Researcher: What are the two chains?

Modeller: The target is a SpaA isopeptide-forming pilin-related protein from Prolixibacteraceae, possibly one domain of it.

Target: MKRFNLIAVLTLVLSIWSCTDEEYVKPAPQLQIAVISKYLTPIDGANVTLYNTENDLLMKTDPISTLQTDQAGQALFENLEEQRYFFYVEKDGLDNTSDVAATKNAIETGQRFEVVVKIATPIEY

The binder is a minibinder of 63 residues.

Starting binder: QPERYEVENLEEFRREFMEYVEEMRRLLERAAERDPEVARELLERYERFYRFFMERMARAAAQ

Researcher: Where does the binder sit?

Modeller: Its first residues run along the target's 110 to 116 stretch, with binder residues 4 to 7 forming a strand there. Two helices cover a greasy patch around the target's Ala34, Ile36, Leu40, Pro42 and Val116. Charged target residues surround it: Lys26, Lys104, Glu114 and Lys118. Structures and outcomes alike are computed, not measured: each effect comes from comparing the interface scores a structure prediction model gives. Real binding is unknown.

Researcher: The first mutant has two swaps, arginine 4 to serine and glutamate 6 to serine. What do the old residues touch?

Modeller: Arg4 forms a salt bridge with the target's Glu108 and lies against Gln111. Glu6 lies against Phe113. Both also pair through their backbones with the target strand. The mutant is far inferior by the score, so the start remains the current lead. The model finds no reliable placement, so there are no new contacts to read. Losing two charged side chains at once may hurt, but the pair can't be separated.

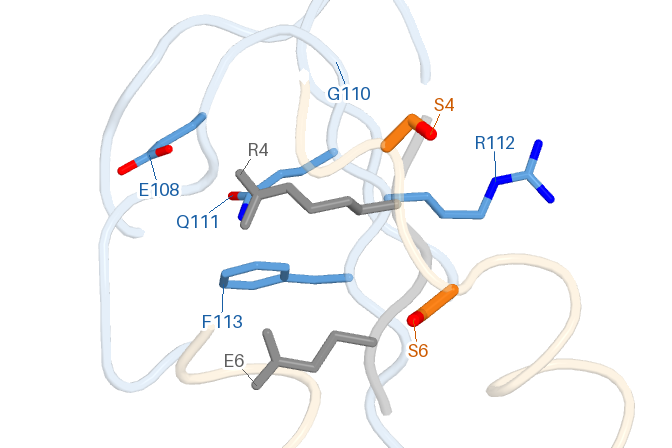
Arginine 4 and glutamate 6 to serine, near target residues Glu108, Gln111 and Phe113; old side chains are gray, new ones orange and the target's residues blue. Dashes in these pictures mark polar contacts in a single prediction; a bond that most other predictions lack is treated as absent in the text.

Researcher: What about glutamate 3 to asparagine, alone?

Modeller: Glu3 has a salt bridge with the target's Lys26, contact with Tyr24 and a backbone pairing with Gly110. With asparagine, the modelled interface deteriorates greatly, and the lead stands. The pose is again unreliable. Asparagine is neutral, so the attraction to Lys26 is probably missed.

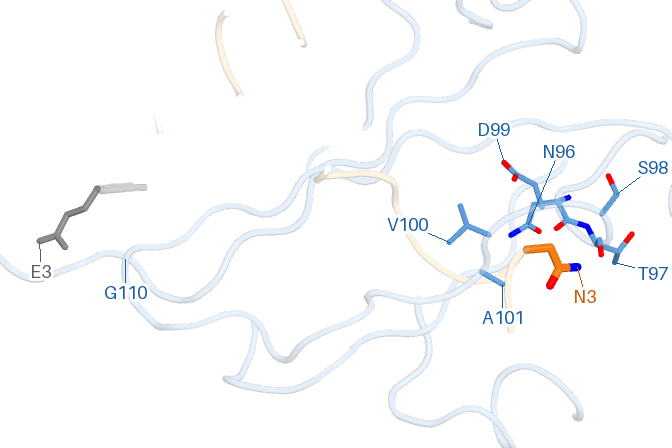
Glutamate 3 to asparagine, laid onto the earlier design's pose, with target residues Asn96, Asp99 and Gly110 among those drawn.

Researcher: Next, glutamate 8 to aspartate. The charge stays and the side chain gets shorter.

Modeller: Glu8 is busy. It lies against the target's Thr103, Lys104 and Phe113, its side chain hydrogen-bonds to the backbone of Lys104 and Asn105, and its own backbone pairs with Glu114. The mutant is inferior by a wide margin and is dropped, with no trustworthy pose. The likely reason is reach: aspartate may be too short to keep those bonds.

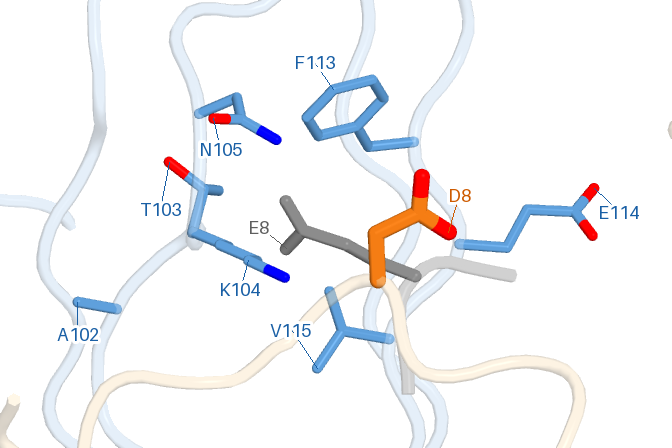
Glutamate 8 to aspartate, beside target residues Thr103, Lys104, Asn105 and Phe113.

Researcher: Then a double mutant: tyrosine 5 to tryptophan with glutamate 6 to tyrosine.

Modeller: Tyr5 hydrogen-bonds to the target's Gln32 and Glu114 and rests on Arg112. Glu6 has the strand pairing and Phe113 contact already described. By the score this pair is far inferior, and the start is kept. No dependable contacts emerge. Two bulkier side chains in neighbouring positions may crowd the strand, though neither swap can be blamed alone.

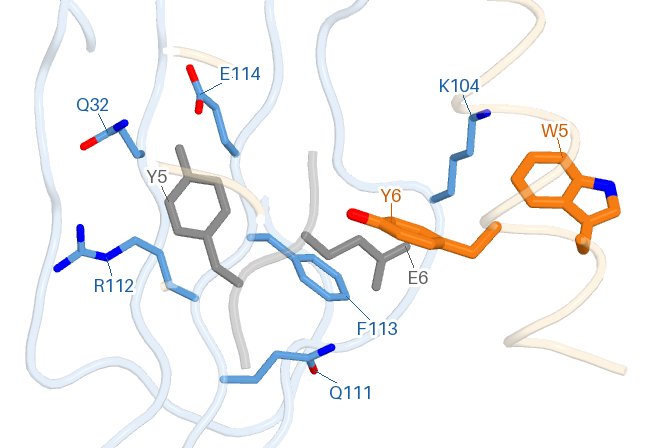
Tyrosine 5 to tryptophan and glutamate 6 to tyrosine, laid onto the earlier design's pose, near target residues Gln32, Arg112, Phe113 and Glu114.

Researcher: On the first helix, glutamate 16 to glutamine is nearly the same size. What does Glu16 do?

Modeller: It makes a salt bridge with the target's Lys118. The modelled interface deteriorates sharply with glutamine, and the lead is unchanged. The prediction offers no firm pose. Since size hardly changes, the lost negative charge is the probable cause.

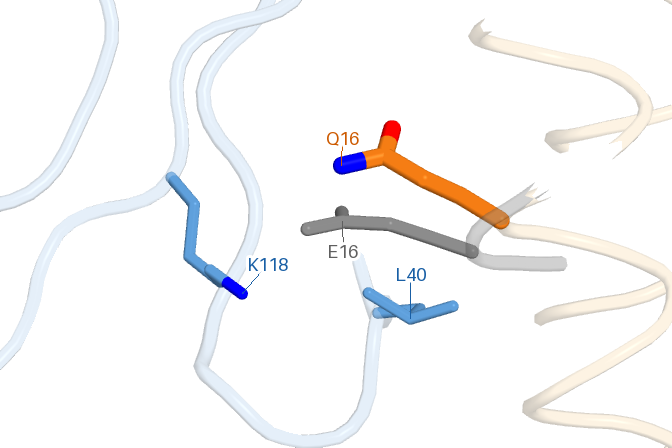
Glutamate 16 to glutamine, laid onto the earlier design's pose, with target residues Leu40 and Lys118.

Researcher: Another pair: glutamate 6 to arginine and arginine 59 to alanine.

Modeller: Glu6 is the strand residue against Phe113, and Arg59, on the second helix, has a salt bridge with the target's Glu114. Together the swaps are far inferior, and the mutant is set aside without a usable pose. One swap reverses a charge and the other removes one, so either or both could be responsible.

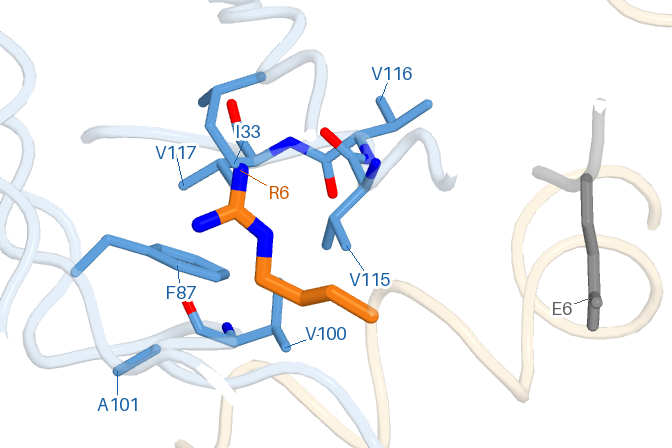
Glutamate 6 to arginine, from the mutant that also has arginine 59 to alanine, laid onto the earlier design's pose, near target residues Phe87, Val100 and Val116.

Researcher: Back to position 8, now glutamate to alanine.

Modeller: The same contacts with Thr103, Lys104, Asn105 and Phe113 are at stake. The result is much inferior, as with aspartate, and the lead holds. Here too the model commits to no pose. Alanine has no polar group to offer the Lys104 loop, which fits the idea that this position needs both the acid and its length.

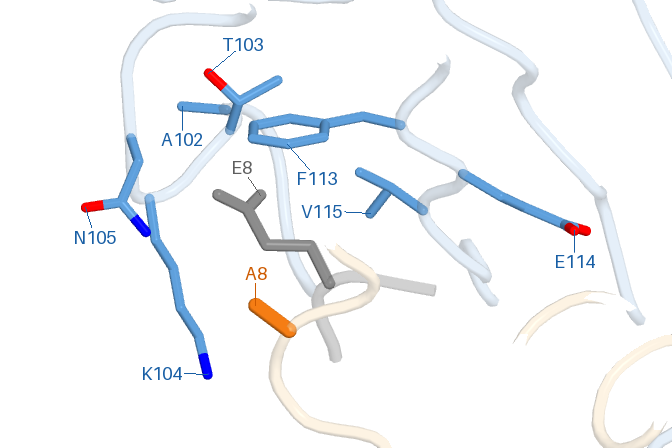
Glutamate 8 to alanine, laid onto the earlier design's pose, near target residues Thr103, Lys104, Asn105 and Phe113.

Researcher: And glutamate 6 to alanine, by itself?

Modeller: This isolates position 6, where the side chain lies against Phe113 and the backbone pairs with Arg112 and Glu114. The modelled interface becomes far worse, so the swap is not carried forward. No pose is clear enough to read. The glutamate side chain seems to matter, but one contact with Phe113 doesn't explain so large a drop.

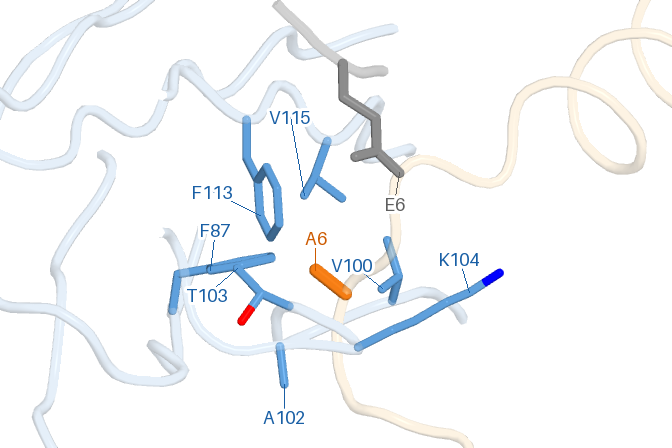
Glutamate 6 to alanine, laid onto the earlier design's pose, near target residues Phe87, Lys104 and Phe113.

Researcher: Tyrosine 5 to threonine, together with phenylalanine 17 to tyrosine?

Modeller: Tyr5 has its bonds to Gln32 and Glu114, while Phe17 only grazes the target's Leu40. The pair is far inferior by the score, and the start stays in place. Its pose is too uncertain to interpret. Threonine is smaller and lacks the aromatic ring that rests on Arg112, a plausible loss, but Phe17 changes too.

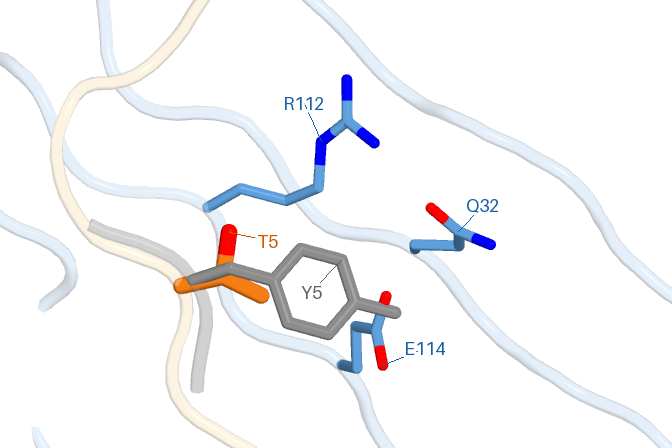
Tyrosine 5 to threonine, from the mutant that also has phenylalanine 17 to tyrosine, near target residues Gln32, Arg112 and Glu114.

Researcher: Now arginine 56 to leucine, on the second helix. Doesn't that arginine also hold Glu114?

Modeller: It does, by a salt bridge, and it hydrogen-bonds to the target's Gln74. Yet the leucine mutant is far superior by the score and becomes the current lead. Leu56 rests on Val116, Phe13 gains Leu40 and Arg48 gains Thr41, while Tyr5 loses its bond to Gln32. A greasy side chain probably suits Val116 better, and Arg59 still holds Glu114.

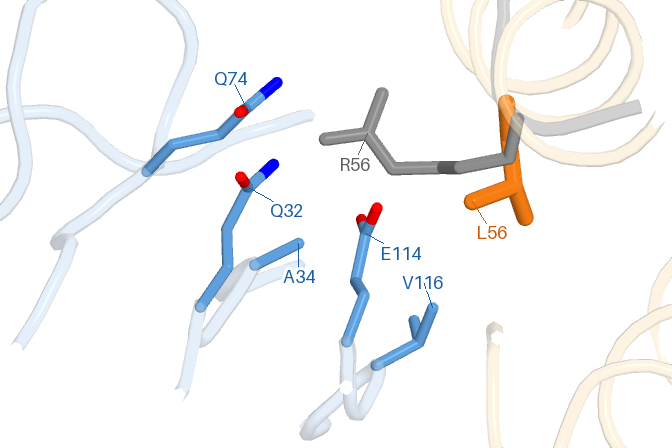
Arginine 56 to leucine, near target residues Gln74, Glu114 and Val116.

Researcher: On that new lead, asparagine 9 to tyrosine?

Modeller: Asn9 lies against the target's Val115 and Val116, and its side chain hydrogen-bonds to Val116's backbone. Tyrosine makes the modelled interface deteriorate badly, so the leucine 56 design remains the lead. No contacts can be assigned with confidence. The ring is probably too large for a place filled by a small polar side chain.

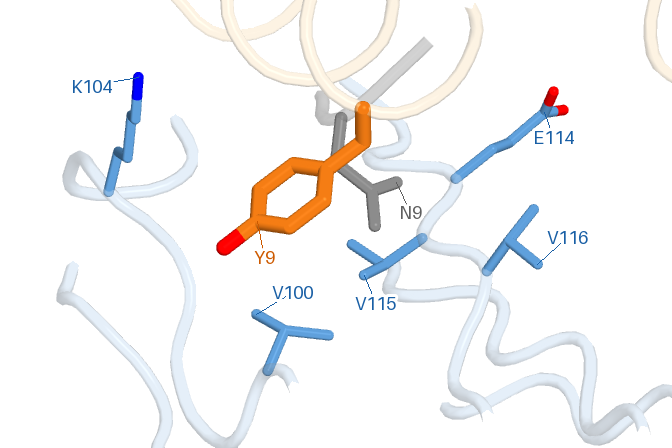
Asparagine 9 to tyrosine, near target residues Lys104, Val115 and Val116.

Researcher: Glutamate 6 to aspartate with phenylalanine 52 to tyrosine?

Modeller: Glu6 keeps its strand role in this lead, and Phe52 covers the target's Ala34, Ile36, Pro42 and Val116. The mutant is far inferior and goes no further; its pose can't be trusted. Tyrosine would bring a polar hydroxyl to a greasy patch and aspartate is shorter than glutamate, but the two effects can't be told apart.

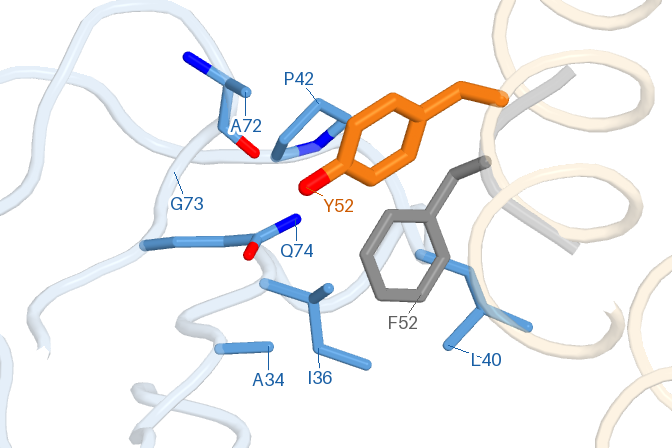
Phenylalanine 52 to tyrosine, from the mutant that also has glutamate 6 to aspartate, laid onto the earlier design's pose, near target residues Ala34, Ile36 and Pro42.

Researcher: Does glutamate 3 to asparagine behave the same on this lead?

Modeller: Glu3 still has Lys26, Tyr24 and the Gly110 pairing. This time the score is about level, so the lead is kept as it is. Asn3 hydrogen-bonds to the target's Gln30 and rests on Arg112, while Pro2 gives up its own contact with Arg112. New polar contacts may offset the lost salt bridge. Why the swap costs so much on the start and so little here, the contacts don't say.

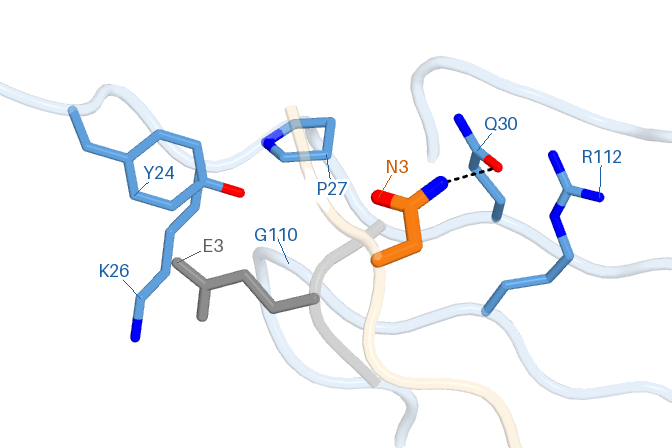
Glutamate 3 to asparagine on the leucine 56 design, near target residues Tyr24, Lys26, Gln30 and Arg112.

Researcher: Arginine 59 to glutamine, alone?

Modeller: Arg59 now provides the only salt bridge to the target's Glu114. Glutamine is far inferior by the score, and the lead stands, with no solid pose for the mutant. Glutamine is polar but uncharged, so the missing positive charge is the likely reason.

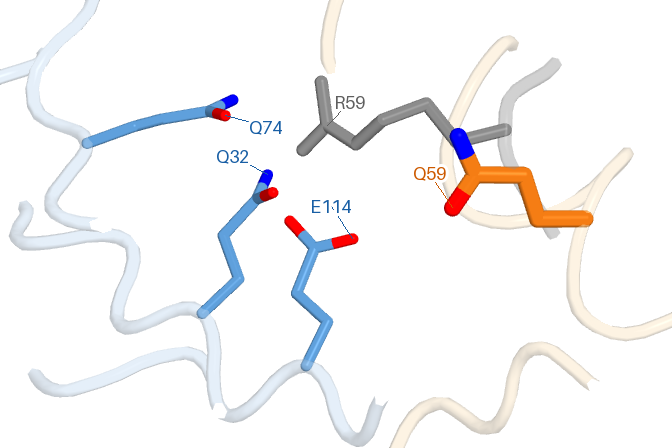
Arginine 59 to glutamine, near target residues Gln32, Gln74 and Glu114.

Researcher: What about methionine 24 to glutamate, on the first helix?

Modeller: Met24 has no steady contact with the target. The modelled interface nonetheless improves, and this mutant becomes the current lead. Glu24 doesn't touch the target either; the one gain is a hydrogen bond from Tyr20 to the backbone of Tyr39. The contacts don't really explain the improvement.

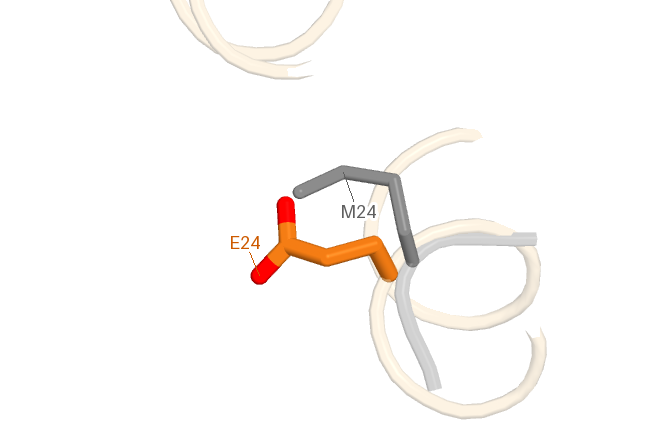
Methionine 24 to glutamate, with no target residue close enough to be drawn.

Researcher: And arginine 4 to threonine with phenylalanine 49 to methionine?

Modeller: Arg4 has its salt bridge with Glu108, contact with Gln111 and the strand pairing; Phe49 rests on the target's Leu40. The double mutant is superior, and it takes over as lead. Thr4 keeps the backbone pairing with Gly110 and Arg112 but loses the side-chain contacts, and Met49 still covers Leu40. Glu8 loses one bond to Asn105, and Tyr20 loses its bond to Tyr39. The Glu108 salt bridge seems dispensable here, but the gain belongs to the pair.

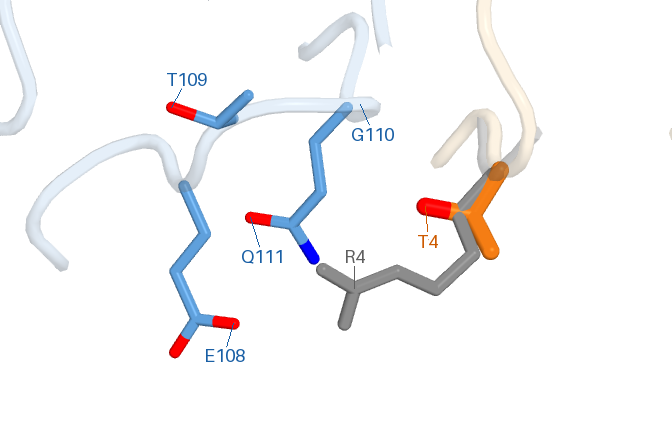
Arginine 4 to threonine, from the mutant that also has phenylalanine 49 to methionine, near target residues Glu108, Gly110 and Gln111.

Researcher: Which design is best overall?

Modeller: That last lead, with threonine 4, glutamate 24, methionine 49 and leucine 56. It is far superior to the start by the score, and its predicted interface is confident.

Final design: QPETYEVENLEEFRREFMEYVEEERRLLERAAERDPEVARELLERYERMYRFFMELMARAAAQ

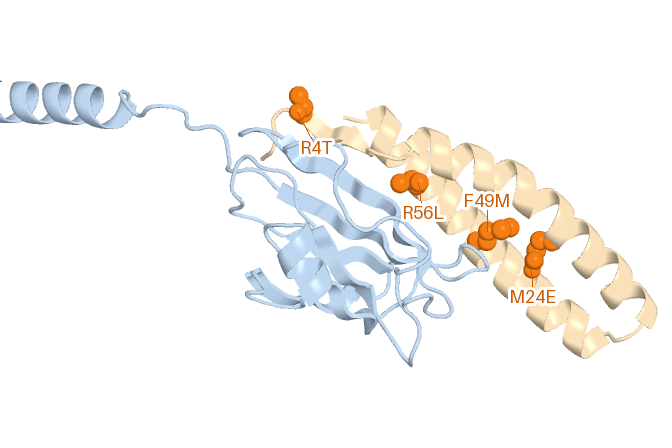
The whole final complex, with the target pale blue, the binder pale orange and the side chains that differ from the start as orange spheres.

Researcher: So what does this target want from a binder?

Modeller: The predictions favor a strand along target residues 110 to 114, with acids at its edges. Glutamate 8 serves the Lys104 loop, and neither a shorter acid nor alanine replaces it. Glutamate 16 faces Lys118 and needs its charge. Glutamate 6 is best kept: alanine fails alone, and every other swap there fails in company. Tyrosine 5 also looks worth keeping, though both its swaps come with partners. Position 3 is less settled, since asparagine is costly on the start but neutral later. Position 4 can take threonine, at least alongside methionine 49.

Researcher: And the helices?

Modeller: They need greasy side chains over the patch: leucine 56 on Val116, phenylalanine 52 on Ala34, Ile36 and Pro42, and phenylalanine or methionine at 49 on Leu40. The case for phenylalanine 52 is tentative, because its only swap is paired. Arginine 59 should keep its positive charge for Glu114, and asparagine 9 should stay small and polar beside Val116. What to avoid is neutralising the charges at 16 and 59, shortening glutamate 8, or putting a bulky ring at 9. A salt bridge isn't always worth keeping, though: at 56, leucine is predicted to serve far better than arginine.